# Design review: a minibinder against a DUF3006 domain

One lysine stands out at this site. It projects from a target helix, flanked by arginines, and the starting binder gathers acidic side chains around it. The target is a DUF3006 domain-containing protein from Bacillota, and the binder is a 94-residue minibinder.

Target sequence: MMESAVIDRIVDGRIAVLLVGEKQEQFLFPLEDLPKGAKEGSWLLVRIEEKKLLAAKLDEAKLAEAKKRIEAKLDRLRRRGRD

Starting binder: EVEVDLSQIPFPDYDESAIVVVSVYEEGGERLVQIVIFWPNYSHVVLAEGVVRDGKAEILDADIVPRNQLTPEERELLREFFESPPDEPIRIIQ

This is the structural model for those sequences.
Amino acid sequence: MMESAVIDRIVDGRIAVLLVGEKQEQFLFPLEDLPKGAKEGSWLLVRIEEKKLLAAKLDEAKLAEAKKRIEAKLDRLRRRGRD
Amino acid sequence: EVEVDLSQIPFPDYDESAIVVVSVYEEGGERLVQIVIFWPNYSHVVLAEGVVRDGKAEILDADIVPRNQLTPEERELLREFFESPPDEPIRIIQ
Repeated sequence: MMESAVIDRIVDGRIAVLLVGEKQEQFLFPLEDLPKGAKEGSWLLVRIEEKKLLAAKLDEAKLAEAKKRIEAKLDRLRRRGRD
Repeated sequence: EVEVDLSQIPFPDYDESAIVVVSVYEEGGERLVQIVIFWPNYSHVVLAEGVVRDGKAEILDADIVPRNQLTPEERELLREFFESPPDEPIRIIQ
């Protein structure tokens, strides 16, 4: 029931744009409807039905995992030879 | 020629505005592939990695990165990657 989501951006400090689920579908919700501490780059577990946000919670373990994978990929880009 | 099948990377909006940059290189006797995908109108970037087998990229991992979560140094790194021509022919499939 809960799907994984990431906050792509926050518009005007008020509207969070989420990328949700396997298809990374874009949804817009008021930032005030999200858990306290939610910010750009936060990972969430959400339940959305008919474009309504029924539940949301922060997924801090997912954030830490994602940061490590992303940092490793960027490090490999820095270190490889171009040729 | 390396064939890259984007269907291996679960991202729903591979429209014609997507810019796909592929680098193939050799390390430790393996042929590796790095892929960066970005869209002019979206705030995120996809970073993917894999190996080349039998002329085809096998994608092993991919991450979505909101662009504003990148440091200025990281943004410059990706810009340089985007502006580098590939060292061998790349065929993109969706």

All structures and outcomes here come from comparing computed models, with nothing measured. Each variant is built on the best design so far, and every mutation is in the binder.

## The helix face and the strand edge

Q34F replaces a strand glutamine that rests on target L77 and hydrogen bonds to target R80. The predicted result is a tighter binder than the starting design. F34 gives up the hydrogen bond but lies against both L77 and K73 of the target, suggesting that the leucine and the lysine's hydrocarbon stem suit a nonpolar ring. Q34F is carried forward.

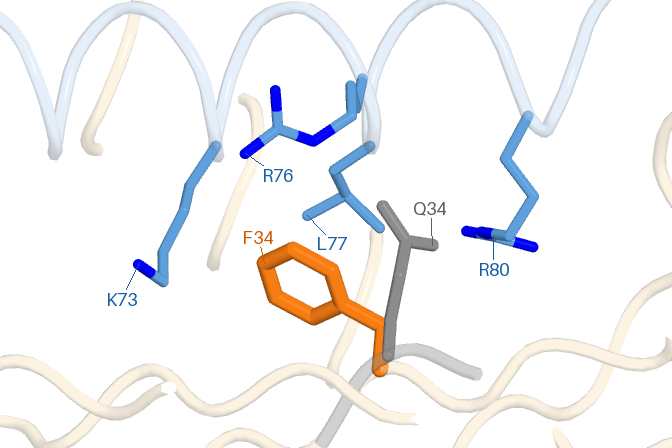
Q34F beside target K73, R76, L77 and R80, with the old side chain gray, the new one orange and target residues blue. These views use one predicted model apiece and draw its polar contacts as dashes; some don't hold up in repeat predictions, and the text doesn't count them.

P10S changes a loop proline that grazes target E22, and H44I a strand histidine that hydrogen bonds to target D8 and contacts target L19. In this variant, the modelled bond with the target is stronger. S10 hydrogen bonds to the target's E22 backbone, while I44 keeps both neighbours and holds D8 through its own backbone. Binder Y14 also reaches target D8 and Q26. Either mutation could be responsible, and both are kept.

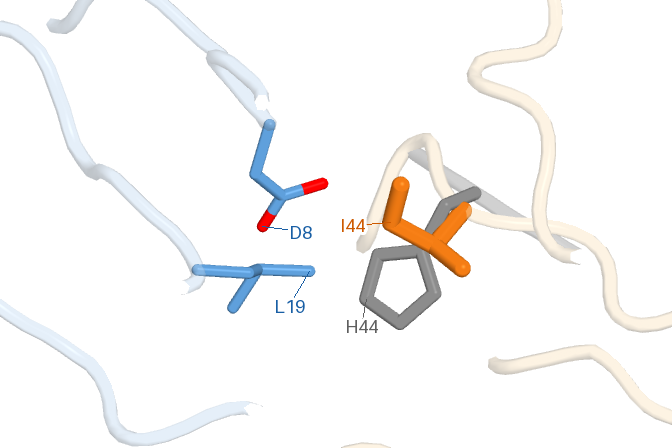
H44I with target D8 and L19.

D61K reverses a charge that forms salt bridges with target R69 and K73, while L70M alters a loop residue at the fringe of target I70 and L74. This variant is predicted to be a far weaker binder and is dropped. The model finds no reliable pose. A lysine facing a basic patch is the natural suspect, though L70M is not tested separately.

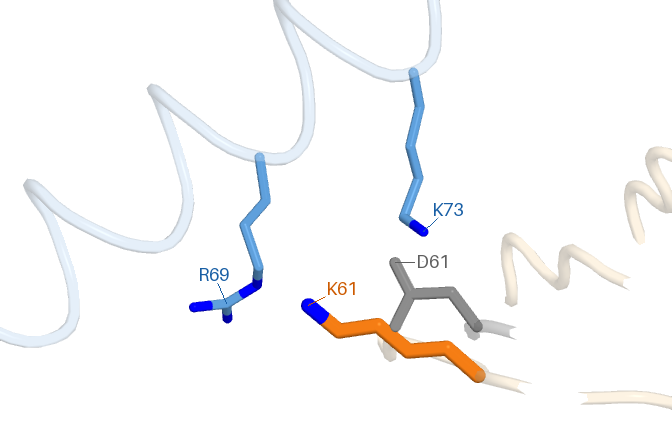
D61K with target R69 and K73.

P12K, D13L and F34Y come together. Binder P12 lies on target L19 and Q24, the D13 backbone hydrogen bonds to target Q26, and F34 covers target K73 and L77. Relative to the best design so far, predicted association is about unchanged. Y34 keeps the ring's packing and adds a hydrogen bond to the target's K73 backbone. L13 takes over the proline's contacts, but binder S10 and Y14 lose their hydrogen bonds. Gains and losses may cancel, and nothing is kept.

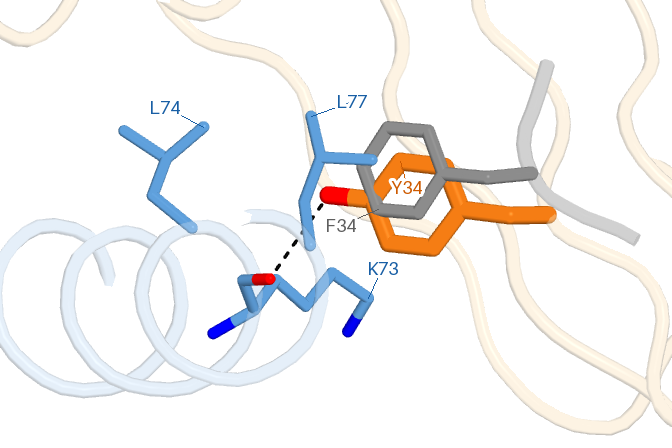
F34Y with target K73, L74 and L77.

P12T removes the same proline from target L19 and Q24, and L70Y enlarges the leucine that skims target I70 and L74. The computed outcome is a looser binder, so both are set aside. Y70 reaches target L74, but T12 makes no lasting contact and binder Y14 again lets go. With no replacement for the proline's packing, the loop may be less well seated.

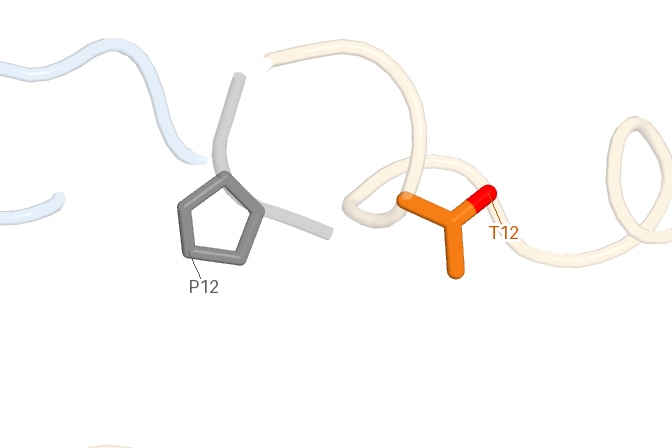
P12T, with the old binder laid onto the new pose and no target residue close enough to draw.

## The basic patch and nearby loops

E49R and D61G remove acids that pair with target K73 and R76, and with target R69 and K73, respectively. In this variant, the predicted bond is far weaker, and no dependable pose emerges. Losing both acids while adding a positive charge plausibly spoils the match to the helix, and glycine may also loosen the strand. Neither is retained.

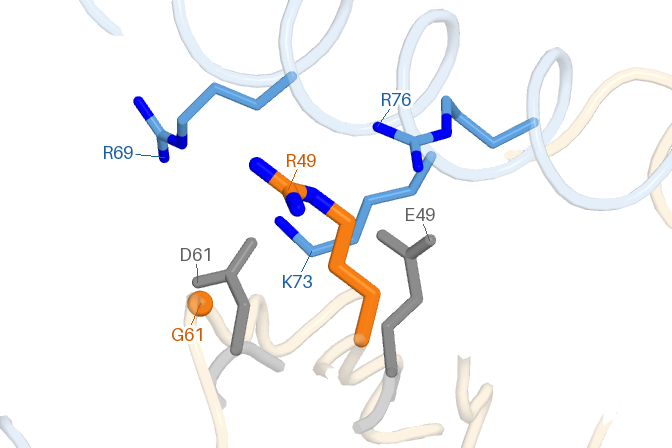
E49R and D61G with target R69, K73 and R76.

Y42N, D63Q and E74K alter a tyrosine against target R9, an aspartate bridging target R69 and K73, and a glutamate against target L74. This variant is modelled as a weaker binder and is discarded. N42 hardly reaches R9, Q63 trades its salt bridges for hydrogen bonds to target K73 and the A66 backbone, and K74 pairs with target E71. Binder L47 also leaves target I70 and L74. That lost packing may matter, but the cause cannot be pinned on one mutation.

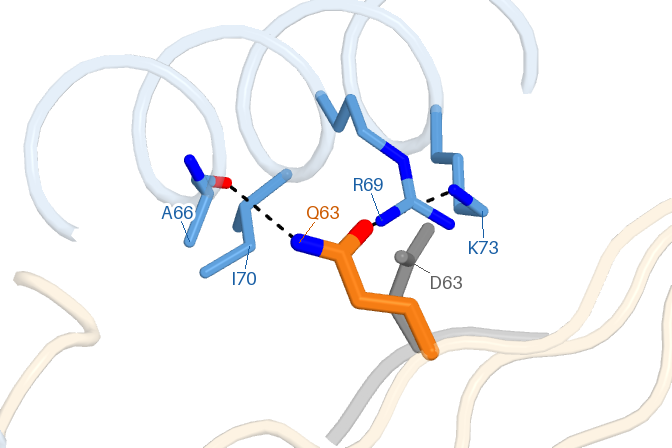
D63Q with target A66, R69, I70 and K73.

N41E puts an acid in place of a loop asparagine that only brushes target R9. Relative to the best design so far, it leaves predicted association about the same and is not adopted. E41 is just as marginal a contact, so the opposite charges apparently never pair.

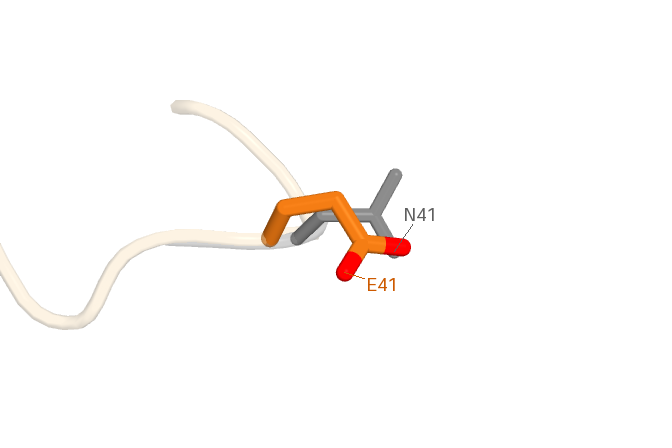
N41E, with no target residue close enough to draw.

Y42R and Q69I replace residues lying against target R9 and G41, respectively. The prediction is a binder on par with the best design so far, which stays in place. R42 forms a salt bridge with target D8 but sits near the like charge of R9, and binder I44 loses its hold on D8. I69 moves onto target L63, A66 and K67. The new contacts may simply offset these costs.

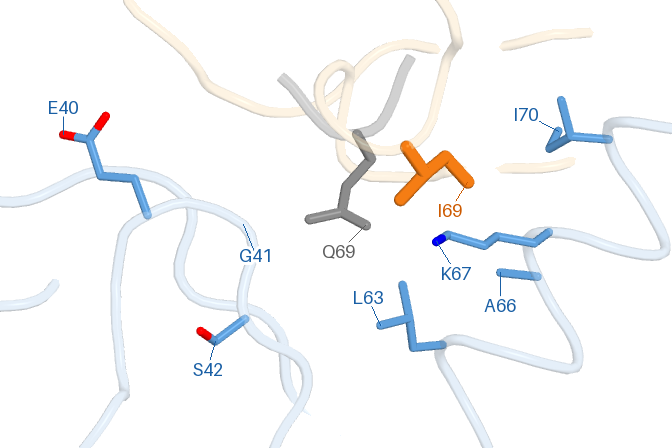
Q69I with target E40, G41, S42, L63, A66, K67 and I70.

Y14R, F34D and E49K change a tyrosine touching target D8 and Q26, the ring on target K73 and L77, and the acid paired with target K73 and R76. In this variant, the computed bond is weaker, and the set is rejected. R14 pairs with target D8 and D34 with target R76, but K49 brings a positive charge close to that same arginine. New salt bridges seem not to repay this repulsion and the loss of the ring.

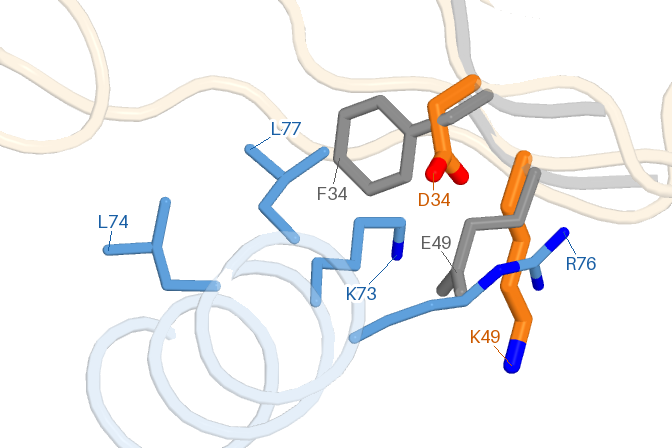
E49K and F34D with target K73, L74, R76 and L77.

## Between the target's strands and helix

V65W, Q69W and L78V change residues resting on target I70, G41 and L74, respectively. This variant is expected to be a far weaker binder and goes no further. With no trustworthy pose, there are no contacts to explain the result. The tryptophans may crowd the interface, and the shorter valine may leave a gap.

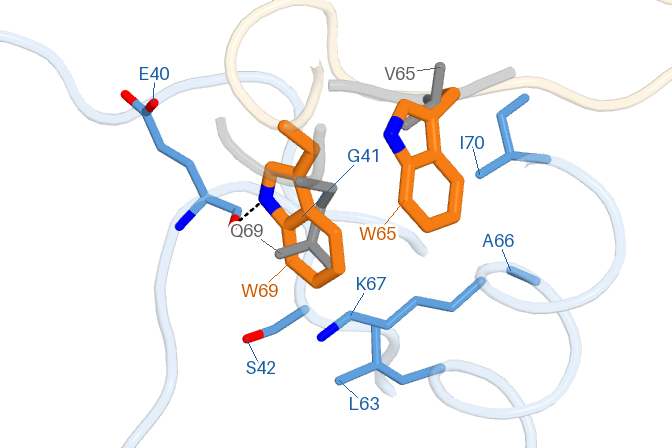
Q69W and V65W with target E40, G41, S42, L63, A66, K67 and I70.

F11M, F38Q and P66H replace a phenylalanine that grazes target Q24, another with no stable target contact, and a proline on target V6 and G41. Relative to the best design so far, they greatly strengthen the predicted association, and all three are carried forward. H66 hydrogen bonds to the target's D8 backbone and fits against D8, E40 and G41. M11 makes a backbone-to-backbone hydrogen bond with target E22, while Q38 stays out of contact. Histidine offers a hydrogen-bond donor that proline lacks, an appealing explanation, although no mutation is isolated here.

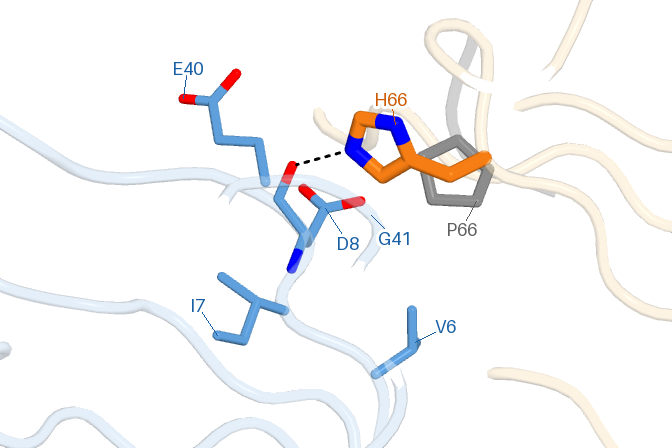
P66H with target V6, I7, D8, E40 and G41.

L47F enlarges a strand leucine that contacts target I70, K73 and L74. The modelled binder is about as tight as the best design so far, so leucine stays. F47 keeps target I70 and L74 but not K73, and binder L78 comes off L74. The patch seems to accept either nonpolar side chain without rewarding bulk.

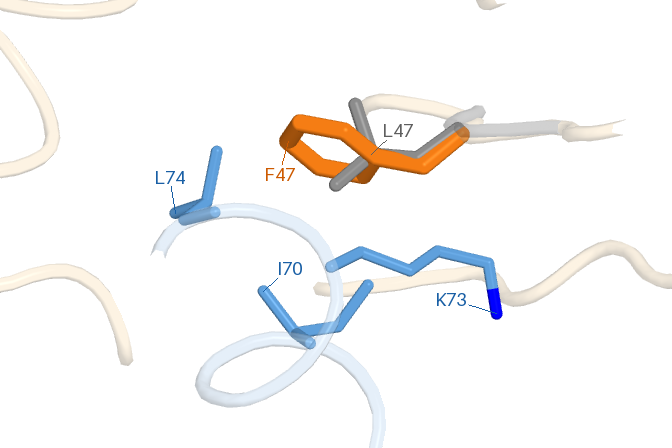
L47F with target I70, K73 and L74.

M11N and H66F replace the residues that hydrogen bond to the backbone of target E22 and D8, respectively. In this variant, the predicted bond is far weaker, and both are dropped. N11 only skims target K23 and Q24. F66 lies on target V6, I7, D8 and G41 but cannot supply the histidine's hydrogen bond. A ring alone may be insufficient here, though the loop mutation could share the blame.

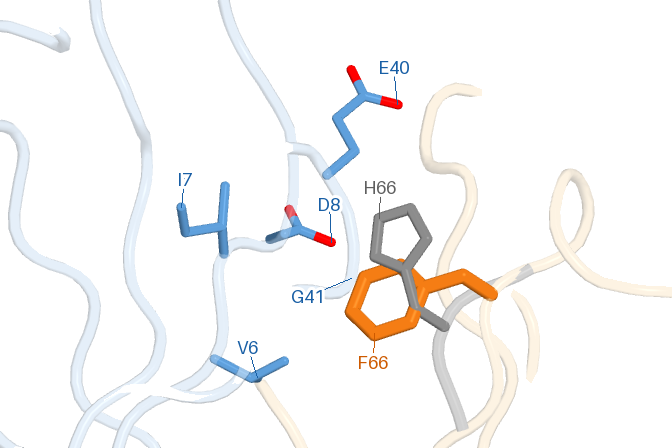
H66F with target V6, I7, D8, E40 and G41.

D63A removes the acid that pairs with target R69 and K73 and touches target I70. This variant is predicted to bind about as well as the best design so far and is not kept. A63 contacts the same residues without salt bridges, while binder E49 picks up a bridge to K73 and the binder's A62 backbone hydrogen bonds to R69. Neighbours apparently cover for this acid, so its loss alone is unlikely to explain the earlier variant containing D63Q.

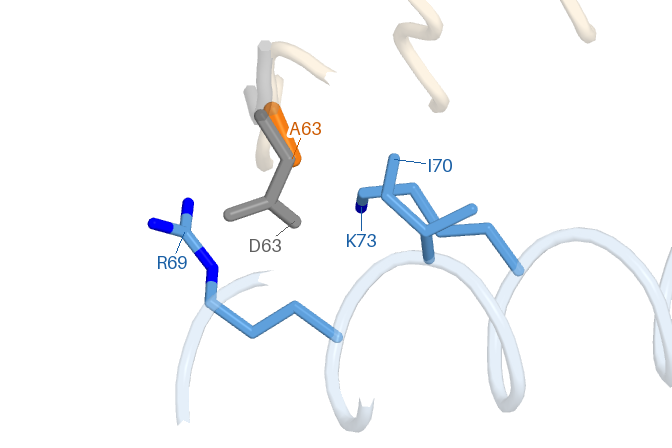
D63A with target R69, I70 and K73.

D63Y, V65I and H66A change that same acid, the valine on target I70, and the histidine against target D8, E40 and G41. Relative to the best design so far, they sharply weaken the computed association and are discarded. Y63 lies on target R69 and I70, and I65 on target K67 and I70, but A66 scarcely reaches the target. Since the acid at 63 appears dispensable, suspicion falls again on losing H66, although the added bulk may contribute.

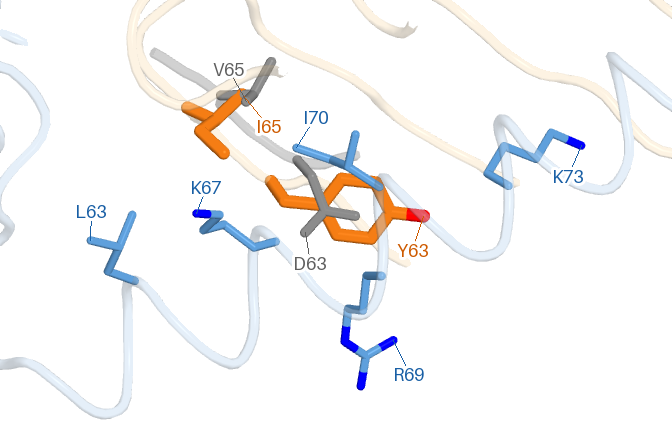
D63Y and V65I with target L63, K67, R69, I70 and K73.

## The loop beside target D8 and R9

N41Y replaces an asparagine whose backbone now hydrogen bonds to target R9. Predicted binding is level with the best design so far, and the mutation is not adopted. Y41 makes the same backbone bond, which suggests that the side chain matters little.

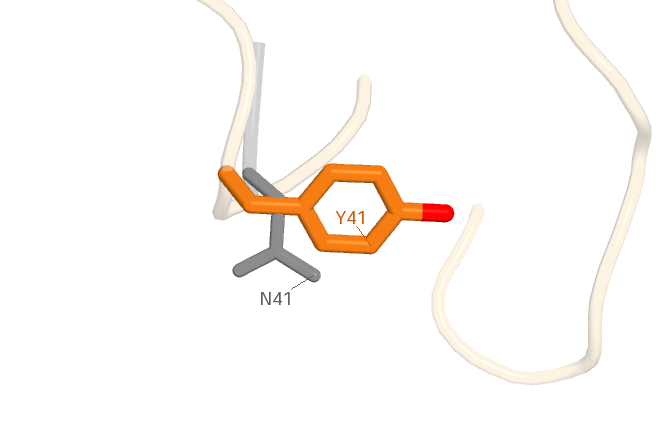
N41Y, with no target residue close enough to draw.

N41E returns on the current design, where the N41 backbone holds target R9. In this variant, the modelled bond with the target is about as strong as before, and asparagine stays. E41 preserves the backbone contact and again forms no salt bridge.

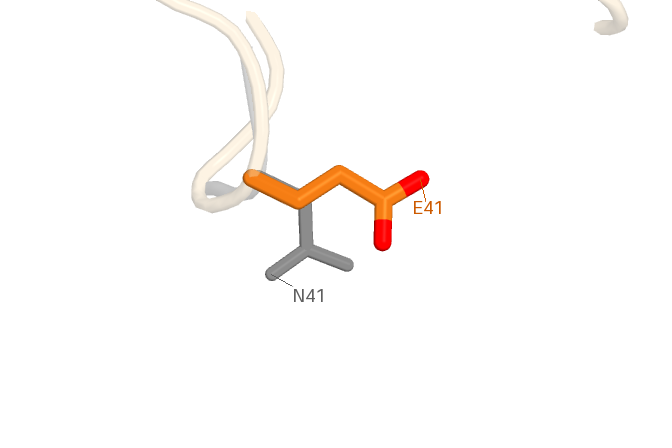
N41E, with no target residue near enough to be shown.

N41E is next paired with Y42L, which replaces a tyrosine lying on target D8 and L19. This variant is predicted to be a stronger binder, and both mutations are kept. E41 still holds target R9 by its backbone, L42 touches D8 but not L19, and binder S43 settles against D8. Because N41E alone changes little, the gain probably comes from Y42L or the combination. A compact nonpolar side chain may seat the loop better, but the contacts do not clearly explain it.

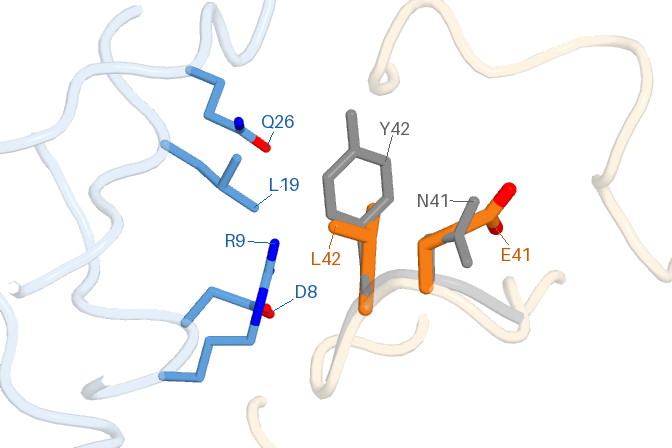
Y42L and N41E with target D8, R9, L19 and Q26.

## What the target asks of a binder

The best design overall carries P10S, F11M, Q34F, F38Q, N41E, Y42L, H44I and P66H. It is predicted to bind far better than the starting design, with a confidently modelled interface.

Final binder: EVEVDLSQISMPDYDESAIVVVSVYEEGGERLVFIVIQWPELSIVVLAEGVVRDGKAEILDADIVHRNQLTPEERELLREFFESPPDEPIRIIQ

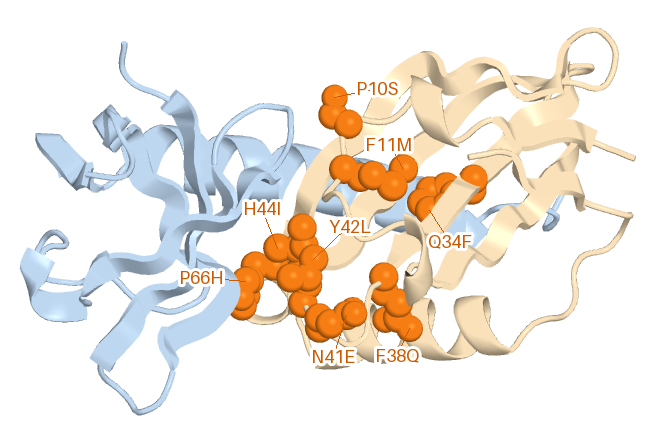
The final complex, with the target pale blue, the binder pale orange and side chains that differ from the start as orange spheres.

Along the target helix, the predictions favor nonpolar packing bordered by acids. An aromatic ring at binder position 34 covers target K73 and L77, while leucine or phenylalanine at 47 meets target I70 and L74. Binder E49 and D61 face target R69, K73 and R76 and are worth keeping, although they were only changed alongside other residues. Position 63 tolerates alanine.

Around target D8 and R9, the predictions favor backbone hydrogen bonds and a close fit: histidine at binder position 66, leucine at 42 and isoleucine at 44, with freedom at 41. The evidence for H66 and I44 also comes from combined mutations.

The models argue against positive charge at binder positions 49 and 61, against replacing H66 with a side chain that cannot hydrogen bond, and, more tentatively, against tryptophans at 65 and 69. An added salt bridge is not in itself a sign of better predicted binding.